Researcher: Which surface of the target, a phage repressor from Gammaproteobacteria, does this nanobody cover?

Target sequence: MYRVEVLDVSASAGTGHIQGSDVIDVIHAIEYNSDQALTLFGGRTSSGVKVINVRGDSMASTIEAGDLIFVDVNVNEFDGDGIYVFGFDGKVYVKRLQMIPDQLLVISDNPKYREWNITKENEHRFYVYGKVLISQSQSFKRHG

Starting nanobody: EVQLVESGGGLVQAGGSLRLSCVASGITISNNPLAWYRQPPGNERDWVATIRKTTVKYADSVKGRFTVSRDNAKNTLYLQMNSLEPEDTATYYCWDMKNIIWGQGTLVTVSS

Here is the predicted structure of the unmutated complex.
Amino acid sequence: MYRVEVLDVSASAGTGHIQGSDVIDVIHAIEYNSDQALTLFGGRTSSGVKVINVRGDSMASTIEAGDLIFVDVNVNEFDGDGIYVFGFDGKVYVKRLQMIPDQLLVISDNPKYREWNITKENEHRFYVYGKVLISQSQSFKRHG
Amino acid sequence: EVQLVESGGGLVQAGGSLRLSCVASGITISNNPLAWYRQPPGNERDWVATIRKTTVKYADSVKGRFTVSRDNAKNTLYLQMNSLEPEDTATYYCWDMKNIIWGQGTLVTVSS
Repeated sequence: MYRVEVLDVSASAGTGHIQGSDVIDVIHAIEYNSDQALTLFGGRTSSGVKVINVRGDSMASTIEAGDLIFVDVNVNEFDGDGIYVFGFDGKVYVKRLQMIPDQLLVISDNPKYREWNITKENEHRFYVYGKVLISQSQSFKRHG
Repeated sequence: EVQLVESGGGLVQAGGSLRLSCVASGITISNNPLAWYRQPPGNERDWVATIRKTTVKYADSVKGRFTVSRDNAKNTLYLQMNSLEPEDTATYYCWDMKNIIWGQGTLVTVSS
């Protein structure tokens, strides 16, 4: 069995902690059989893959609110253009990162949201938590 | 289990000094990127300083007056605050950026 555990982003103690993040802790883990895990995660160890639900619509329609994202947490710095989970000023974001000369663009795939950037002036406020491998849409229908 | 605890806050007159401590338990913060933030009464949280390995970067408002250091043996981050001004009055928080964990804060009040 291959067990994917939730990405732990909720550790906080006391008054004045910062809220407002692109992720939400709804589930604890998902277990897969070995064949399915190989298909989805390409031989990565289970400890290197975490799962979490997306909150908000800033990555719509690429990733919708409530979708699951599977994150390679062994990636702790920019590792090519793609979608990342990262921290900035204590909040957790899910955004597309794109390297251009002298800056790292932070892109919301939903065009309602403005892009911004990581530069030498603000990089000390920035930390990469992992790179998104797969997203999984969530749609429920009641039968009864 | 896992927590950061700030201490060293208090009441001090303008021009004075304080040293804040942030002690980690349940995790090791050695070599992690760590930061100090502060929240003035009735205002939003402001970035103060970040330490990454051997590099420390400071907000312009505190540069030259505040110094960040860490003691890996004691699992502790420090903020030495000199030449304090009334505008430095705030609750000060430490943050472990890798583990996404905040301390509870310690109040610093600077009087005229």

Modeller: It covers a short helix, E123 to R125, the following strand with F126, Y127 and Y129, and nearby target residues including V9, I18, D89 and G90. All three of the binder's CDR loops take part, along with its framework. Numbering runs sequentially along each chain and follows no antibody scheme. The structures and the effects on binding are all computed estimates, untested by experiment.

Researcher: Binder residues P33 and K98 both rest against target Y127. How does P33T/K98R stack up against the starting design?

Modeller: Behind it on predicted binding. R98 hydrogen-bonds to target Y127, but T33 only grazes that ring, and binder R52 loses its bond to the target's E123 backbone. Those losses may outweigh the new bond, though neither change is isolated.

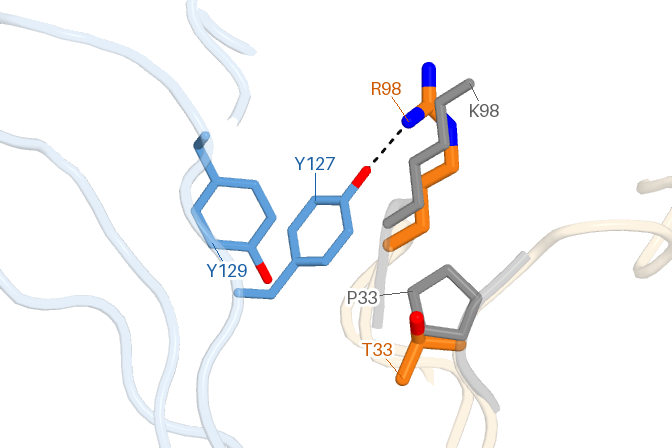
P33T/K98R beside target Y127 and Y129, with old side chains gray, new ones orange and target residues blue. Throughout, dashed lines are the polar contacts of just the one model drawn; a bond that most other predictions lack is treated as absent in the text.

Researcher: Binder K53, in CDR2, has no stable contact with the target. What does K53G do to the strength of the complex?

Modeller: It is predicted to strengthen it, so this becomes the running best. G53 makes no stable contact either, so the contacts leave the gain unexplained.

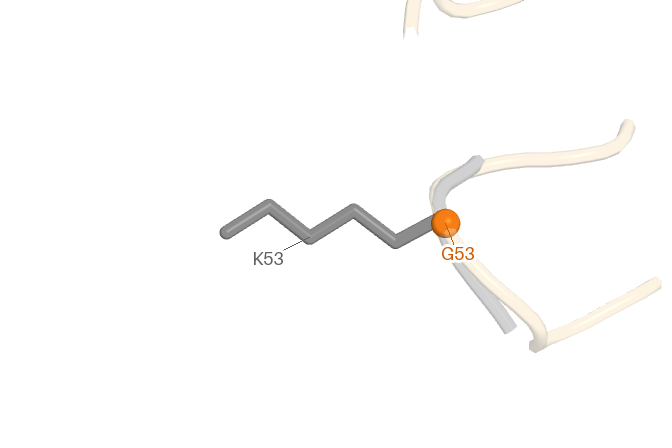
K53G, with no target residue near enough to draw.

Researcher: In CDR2, T50 lies against target H124 and hydrogen-bonds to its backbone. Is T50H a help, a hindrance, or neither for binding?

Modeller: A hindrance, by prediction. H50 still touches target H124 but lacks the bond. Binder W47 also loses target R125, and binder K57 loses target H124. The ring probably fits poorly where threonine's small hydroxyl reaches the backbone.

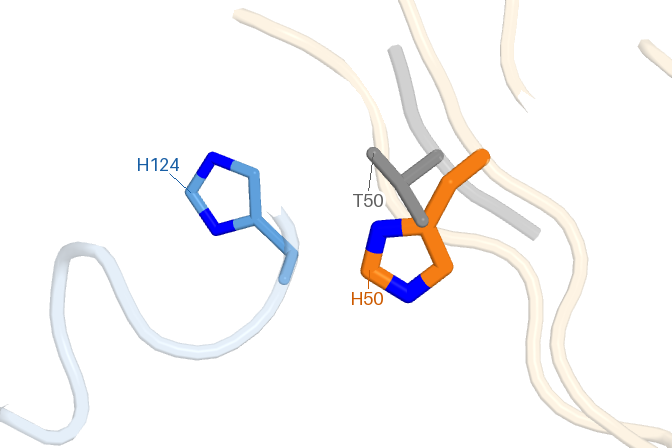
T50H beside target H124.

Researcher: W95, in CDR3, sits against target G90. How does W95Q compare with the running best?

Modeller: Roughly level in modelled binding, and W95 stays. Q95 only brushes target G90, which suggests that close contact with the large ring contributes little.

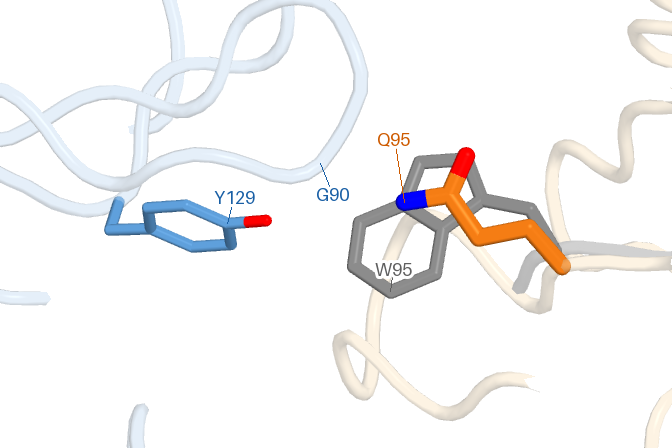
W95Q with target G90 and Y129.

Researcher: Returning to the binder's P33 and K98, both against target Y127, what does P33E/K98Y do to the complex?

Modeller: It weakens it greatly in the prediction. The binder cannot be placed reliably, so its new contacts are unknown. A charge at 33 or a bulky ring at 98 might disturb the fit around target Y127.

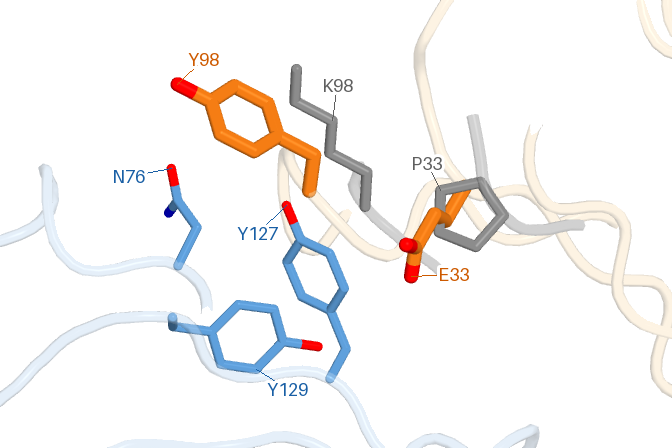
P33E/K98Y with target N76, Y127 and Y129.

Researcher: In CDR3, N99 has no consistent contact and I101 just grazes target A11. What is your verdict on N99F/I101R?

Modeller: Neither help nor hindrance to predicted binding, so the pair is left behind. Neither new side chain engages the target consistently, which may be why an added ring and charge matter so little.

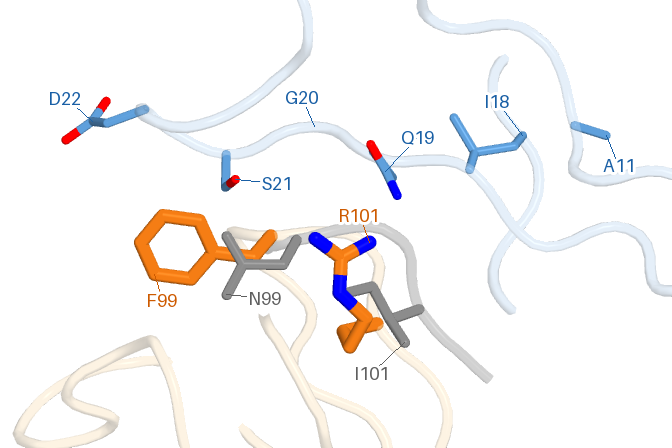
N99F/I101R with target A11, I18 and Q19 to D22.

Researcher: How does K98P, replacing only the CDR3 lysine that leans on target Y127, fare against the running best?

Modeller: Ahead of it on predicted binding, and it is carried forward with G53. P98 keeps the contact with target Y127, although binder M97 loses target R125. Proline may stiffen the loop while offering the aromatic ring a compact nonpolar surface.

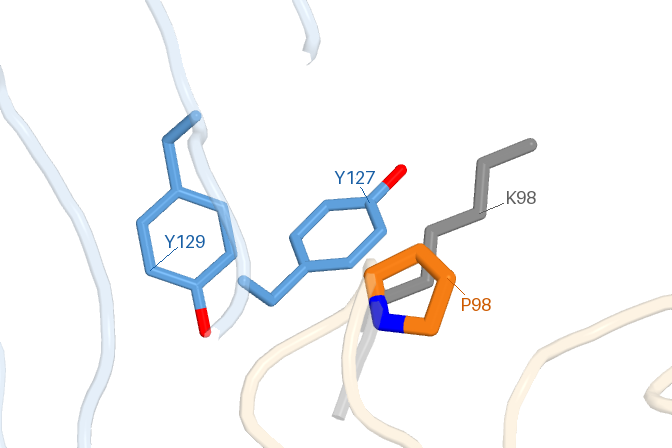
K98P beside target Y127 and Y129.

Researcher: Binder K57, in CDR2, skims target K120 and H124. M97, in CDR3, touches target Y127 and makes a backbone hydrogen bond to Y129. What does K57A/M97F do to the complex?

Modeller: It strengthens the modelled complex, and both changes join the running best. A57 settles against target H124. F97 keeps methionine's contacts and adds target R125, while binder W95 loses target D89. The phenyl ring may fill the space between helix and strand better, and alanine may let the helix sit closer, but the credit cannot be divided.

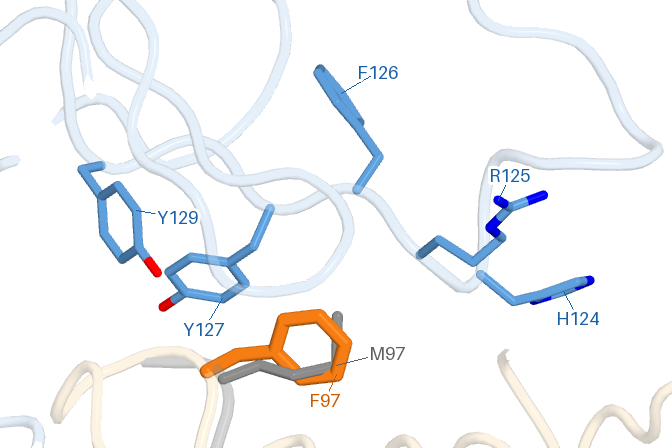
M97F with target H124, R125, F126, Y127 and Y129.

Researcher: T50A removes the binder hydroxyl that bonds to the backbone of target H124. Help, hindrance, or neither?

Modeller: A large hindrance to predicted binding. The binder shifts, A50 meets target Y127 instead, and binder W47 comes away from target H124. Threonine's bond and shape probably help hold the binder in register with the helix.

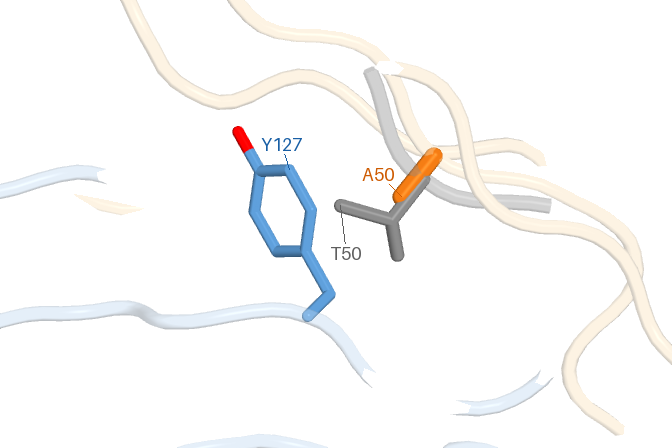
T50A near target Y127, with the old binder laid onto the new pose.

Researcher: R52, in CDR2, hydrogen-bonds to the backbone of target E123 and F126. Where does R52N stand against the running best?

Modeller: Far behind on predicted binding, with no dependable placement on the target. Asparagine can donate hydrogen bonds, but it is probably too short to bridge those backbone groups as arginine does.

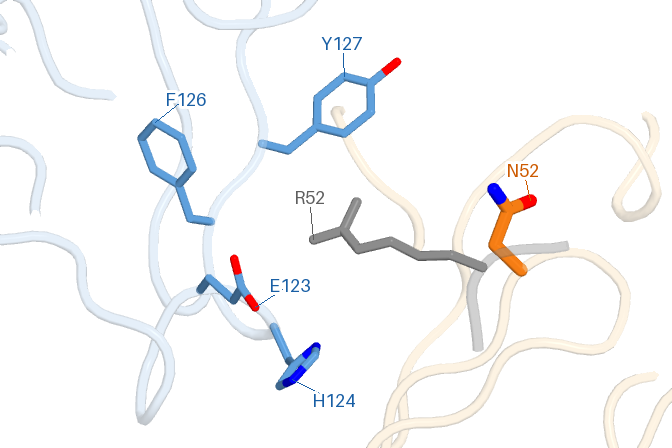
R52N laid onto the earlier design's pose, with target E123, H124, F126 and Y127.

Researcher: With binder T50 bonded to target H124, and binder P98 against target Y127, what does T50G/P98D do to binding strength?

Modeller: It is expected to weaken it greatly. G50 has no lasting contact, D98 hydrogen-bonds to target Y127, and binder I101 loses target A11. Losing threonine could be enough, judging from T50A, so aspartate's own effect is unclear.

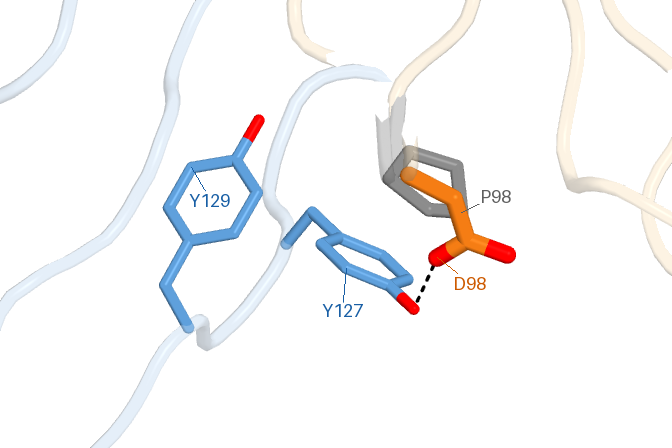
P98D beside target Y127 and Y129.

Researcher: Binder I101 now rests against target A11. Could you give me your verdict on I101L?

Modeller: No real difference in predicted binding, so I101 stays. L101 touches the neighbouring target residue, S12, apparently trading one small contact for another.

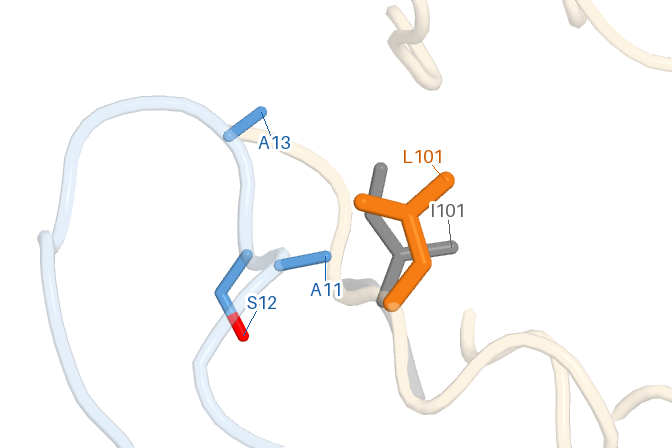
I101L with target A11, S12 and A13.

Researcher: Binder F97 lies against target R125 and Y127, with its backbone bonded to Y129. How does F97Y stack up?

Modeller: Behind the running best in computed binding. Y97 keeps those contacts, and both it and binder R52 gain bonds to the backbone of target H124, while binder I101 loses target A11. The contacts do not readily explain the result. Burying a hydroxyl may cost more than the new bonds repay.

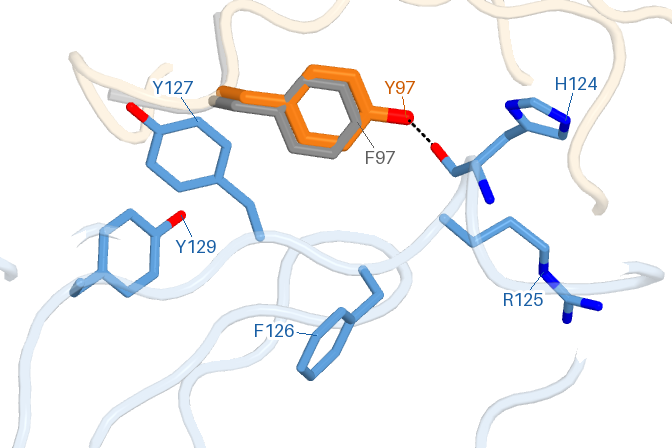
F97Y with target H124 to Y127 and Y129.

Researcher: G53K restores the binder's original lysine where glycine has no stable contact. What does that do to the complex?

Modeller: Nothing notable is predicted, and G53 stays. K53 again finds no steady partner. Glycine's earlier advantage does not reappear here, so it may depend on the surrounding sequence.

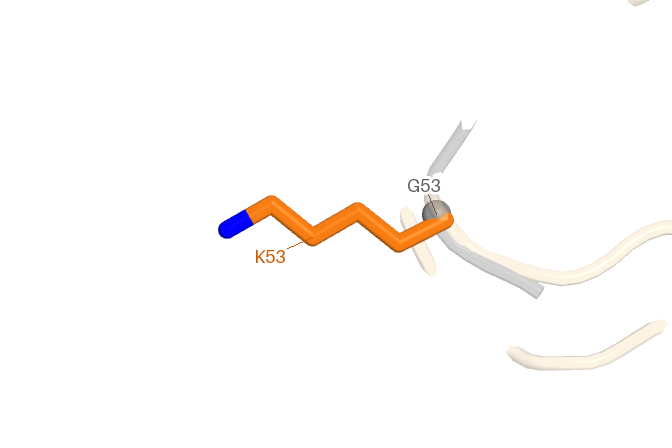
G53K, with no target residue close enough to show.

Researcher: Binder R52 bonds to the backbone of target E123 and F126, while binder N99 now brushes target A11. Does R52Y/N99A help, hinder, or do neither?

Modeller: It hinders predicted binding severely. The binder adopts a different pose, with Y52 against target Y127 and A99 just reaching target L7. Given R52N, losing arginine's bonds is the likelier cause, although N99A is not tested alone.

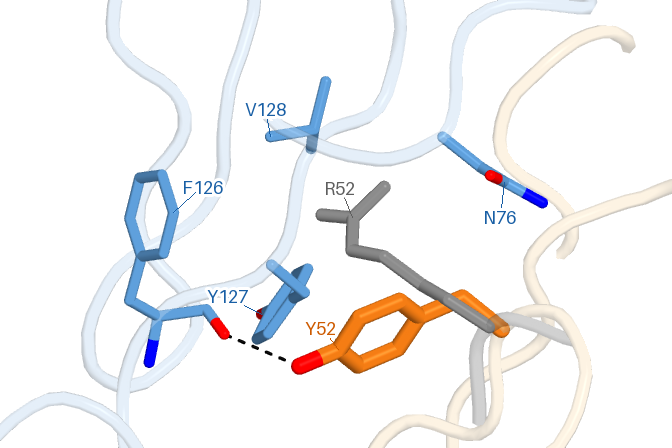
R52Y with target N76, F126, Y127 and V128, the old binder laid onto the new pose.

Researcher: F97L replaces the binder ring that meets target R125 and Y127. How does it compare with the running best?

Modeller: Far behind on modelled binding. L97 keeps target Y127 and the backbone bond to Y129, but misses R125. The pose shifts: binder Y37 gains a bond to target D89's backbone, binder Q104 meets target A13, and binder I101 loses target A11. Branched leucine seems a poor substitute for a flat ring here, despite being nonpolar.

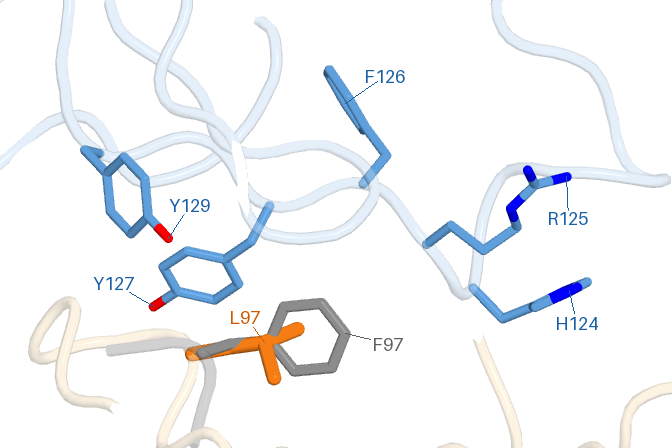
F97L with target H124 to Y127 and Y129.

Researcher: Binder A57 sits against target H124. What does A57N do to the strength of the complex?

Modeller: Nothing notable in the prediction, so A57 is retained. N57 keeps the contact and adds a hydrogen bond to target H124, which may merely replace bonds to water.

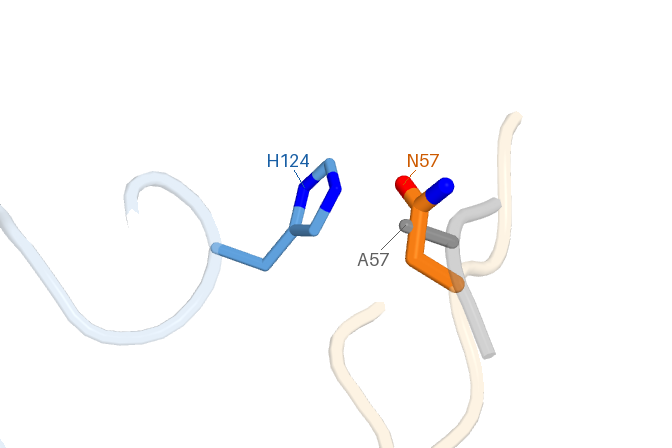
A57N beside target H124.

Researcher: Binder F97 touches target R125 and Y127, and binder P98 also meets that tyrosine. What is your verdict on F97P/P98S?

Modeller: A hindrance to predicted binding. P97 retains target Y127 and the backbone bond to Y129 but loses R125. S98 has no steady contact, and binder I101 loses target A11. Reduced nonpolar contact is a plausible cause, and either change could contribute.

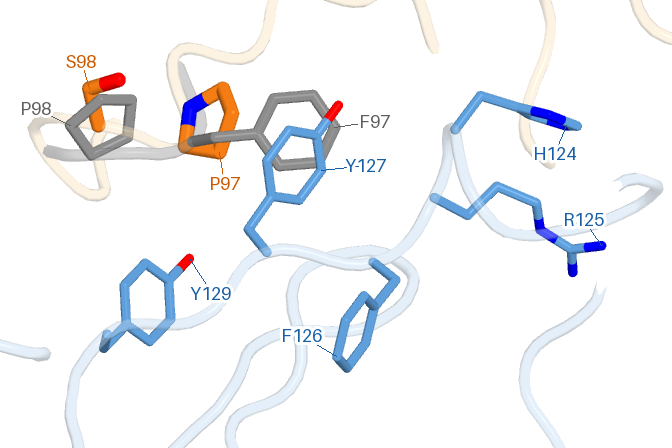
F97P/P98S with target H124 to Y127 and Y129.

Researcher: Which design comes out best overall?

Modeller: The one carrying K53G/K57A/M97F/K98P. Its predicted binding is far better than the starting design's, and its interface is modelled with confidence.

Its sequence: EVQLVESGGGLVQAGGSLRLSCVASGITISNNPLAWYRQPPGNERDWVATIRGTTVAYADSVKGRFTVSRDNAKNTLYLQMNSLEPEDTATYYCWDFPNIIWGQGTLVTVSS

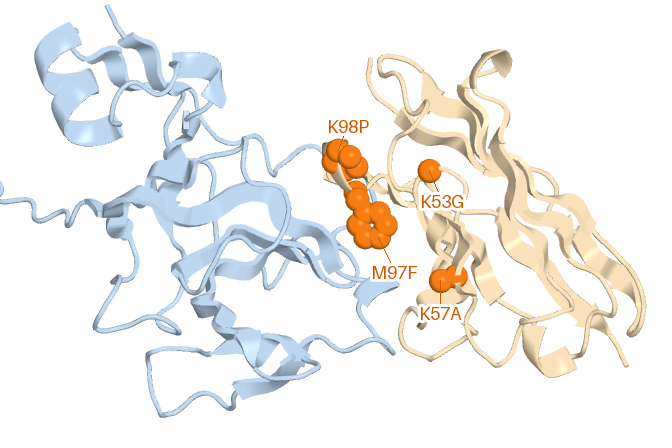
The whole final complex, with the target pale blue, the binder pale orange and side chains that differ from the start as orange spheres.

Researcher: What does this target want from a binder?

Modeller: The predictions favor hydrogen bonds to the target backbone where helix meets strand: a small hydroxyl-bearing threonine at binder position 50 for target H124, and a long arginine at 52 for target E123 and F126. Around target Y127 they favor nonpolar rings, namely binder P33, F97 and P98, although P33 is never varied alone. Phenylalanine at 97 also reaches target R125, and it outperforms both tyrosine and leucine.

The binder's framework completes the modelled interface, with Y37 at target D89, R45 at target H17, W47 at target H124 and R125, and W102 at target H17 and G90. No variant tests their importance. Binder positions 57, 95, 99 and 101 tolerate some variation, as does 53 in the final design.

The predictions argue against replacing T50 or R52, against adding a hydroxyl to F97 or removing its aromatic ring, and against assuming that an extra hydrogen bond improves a design.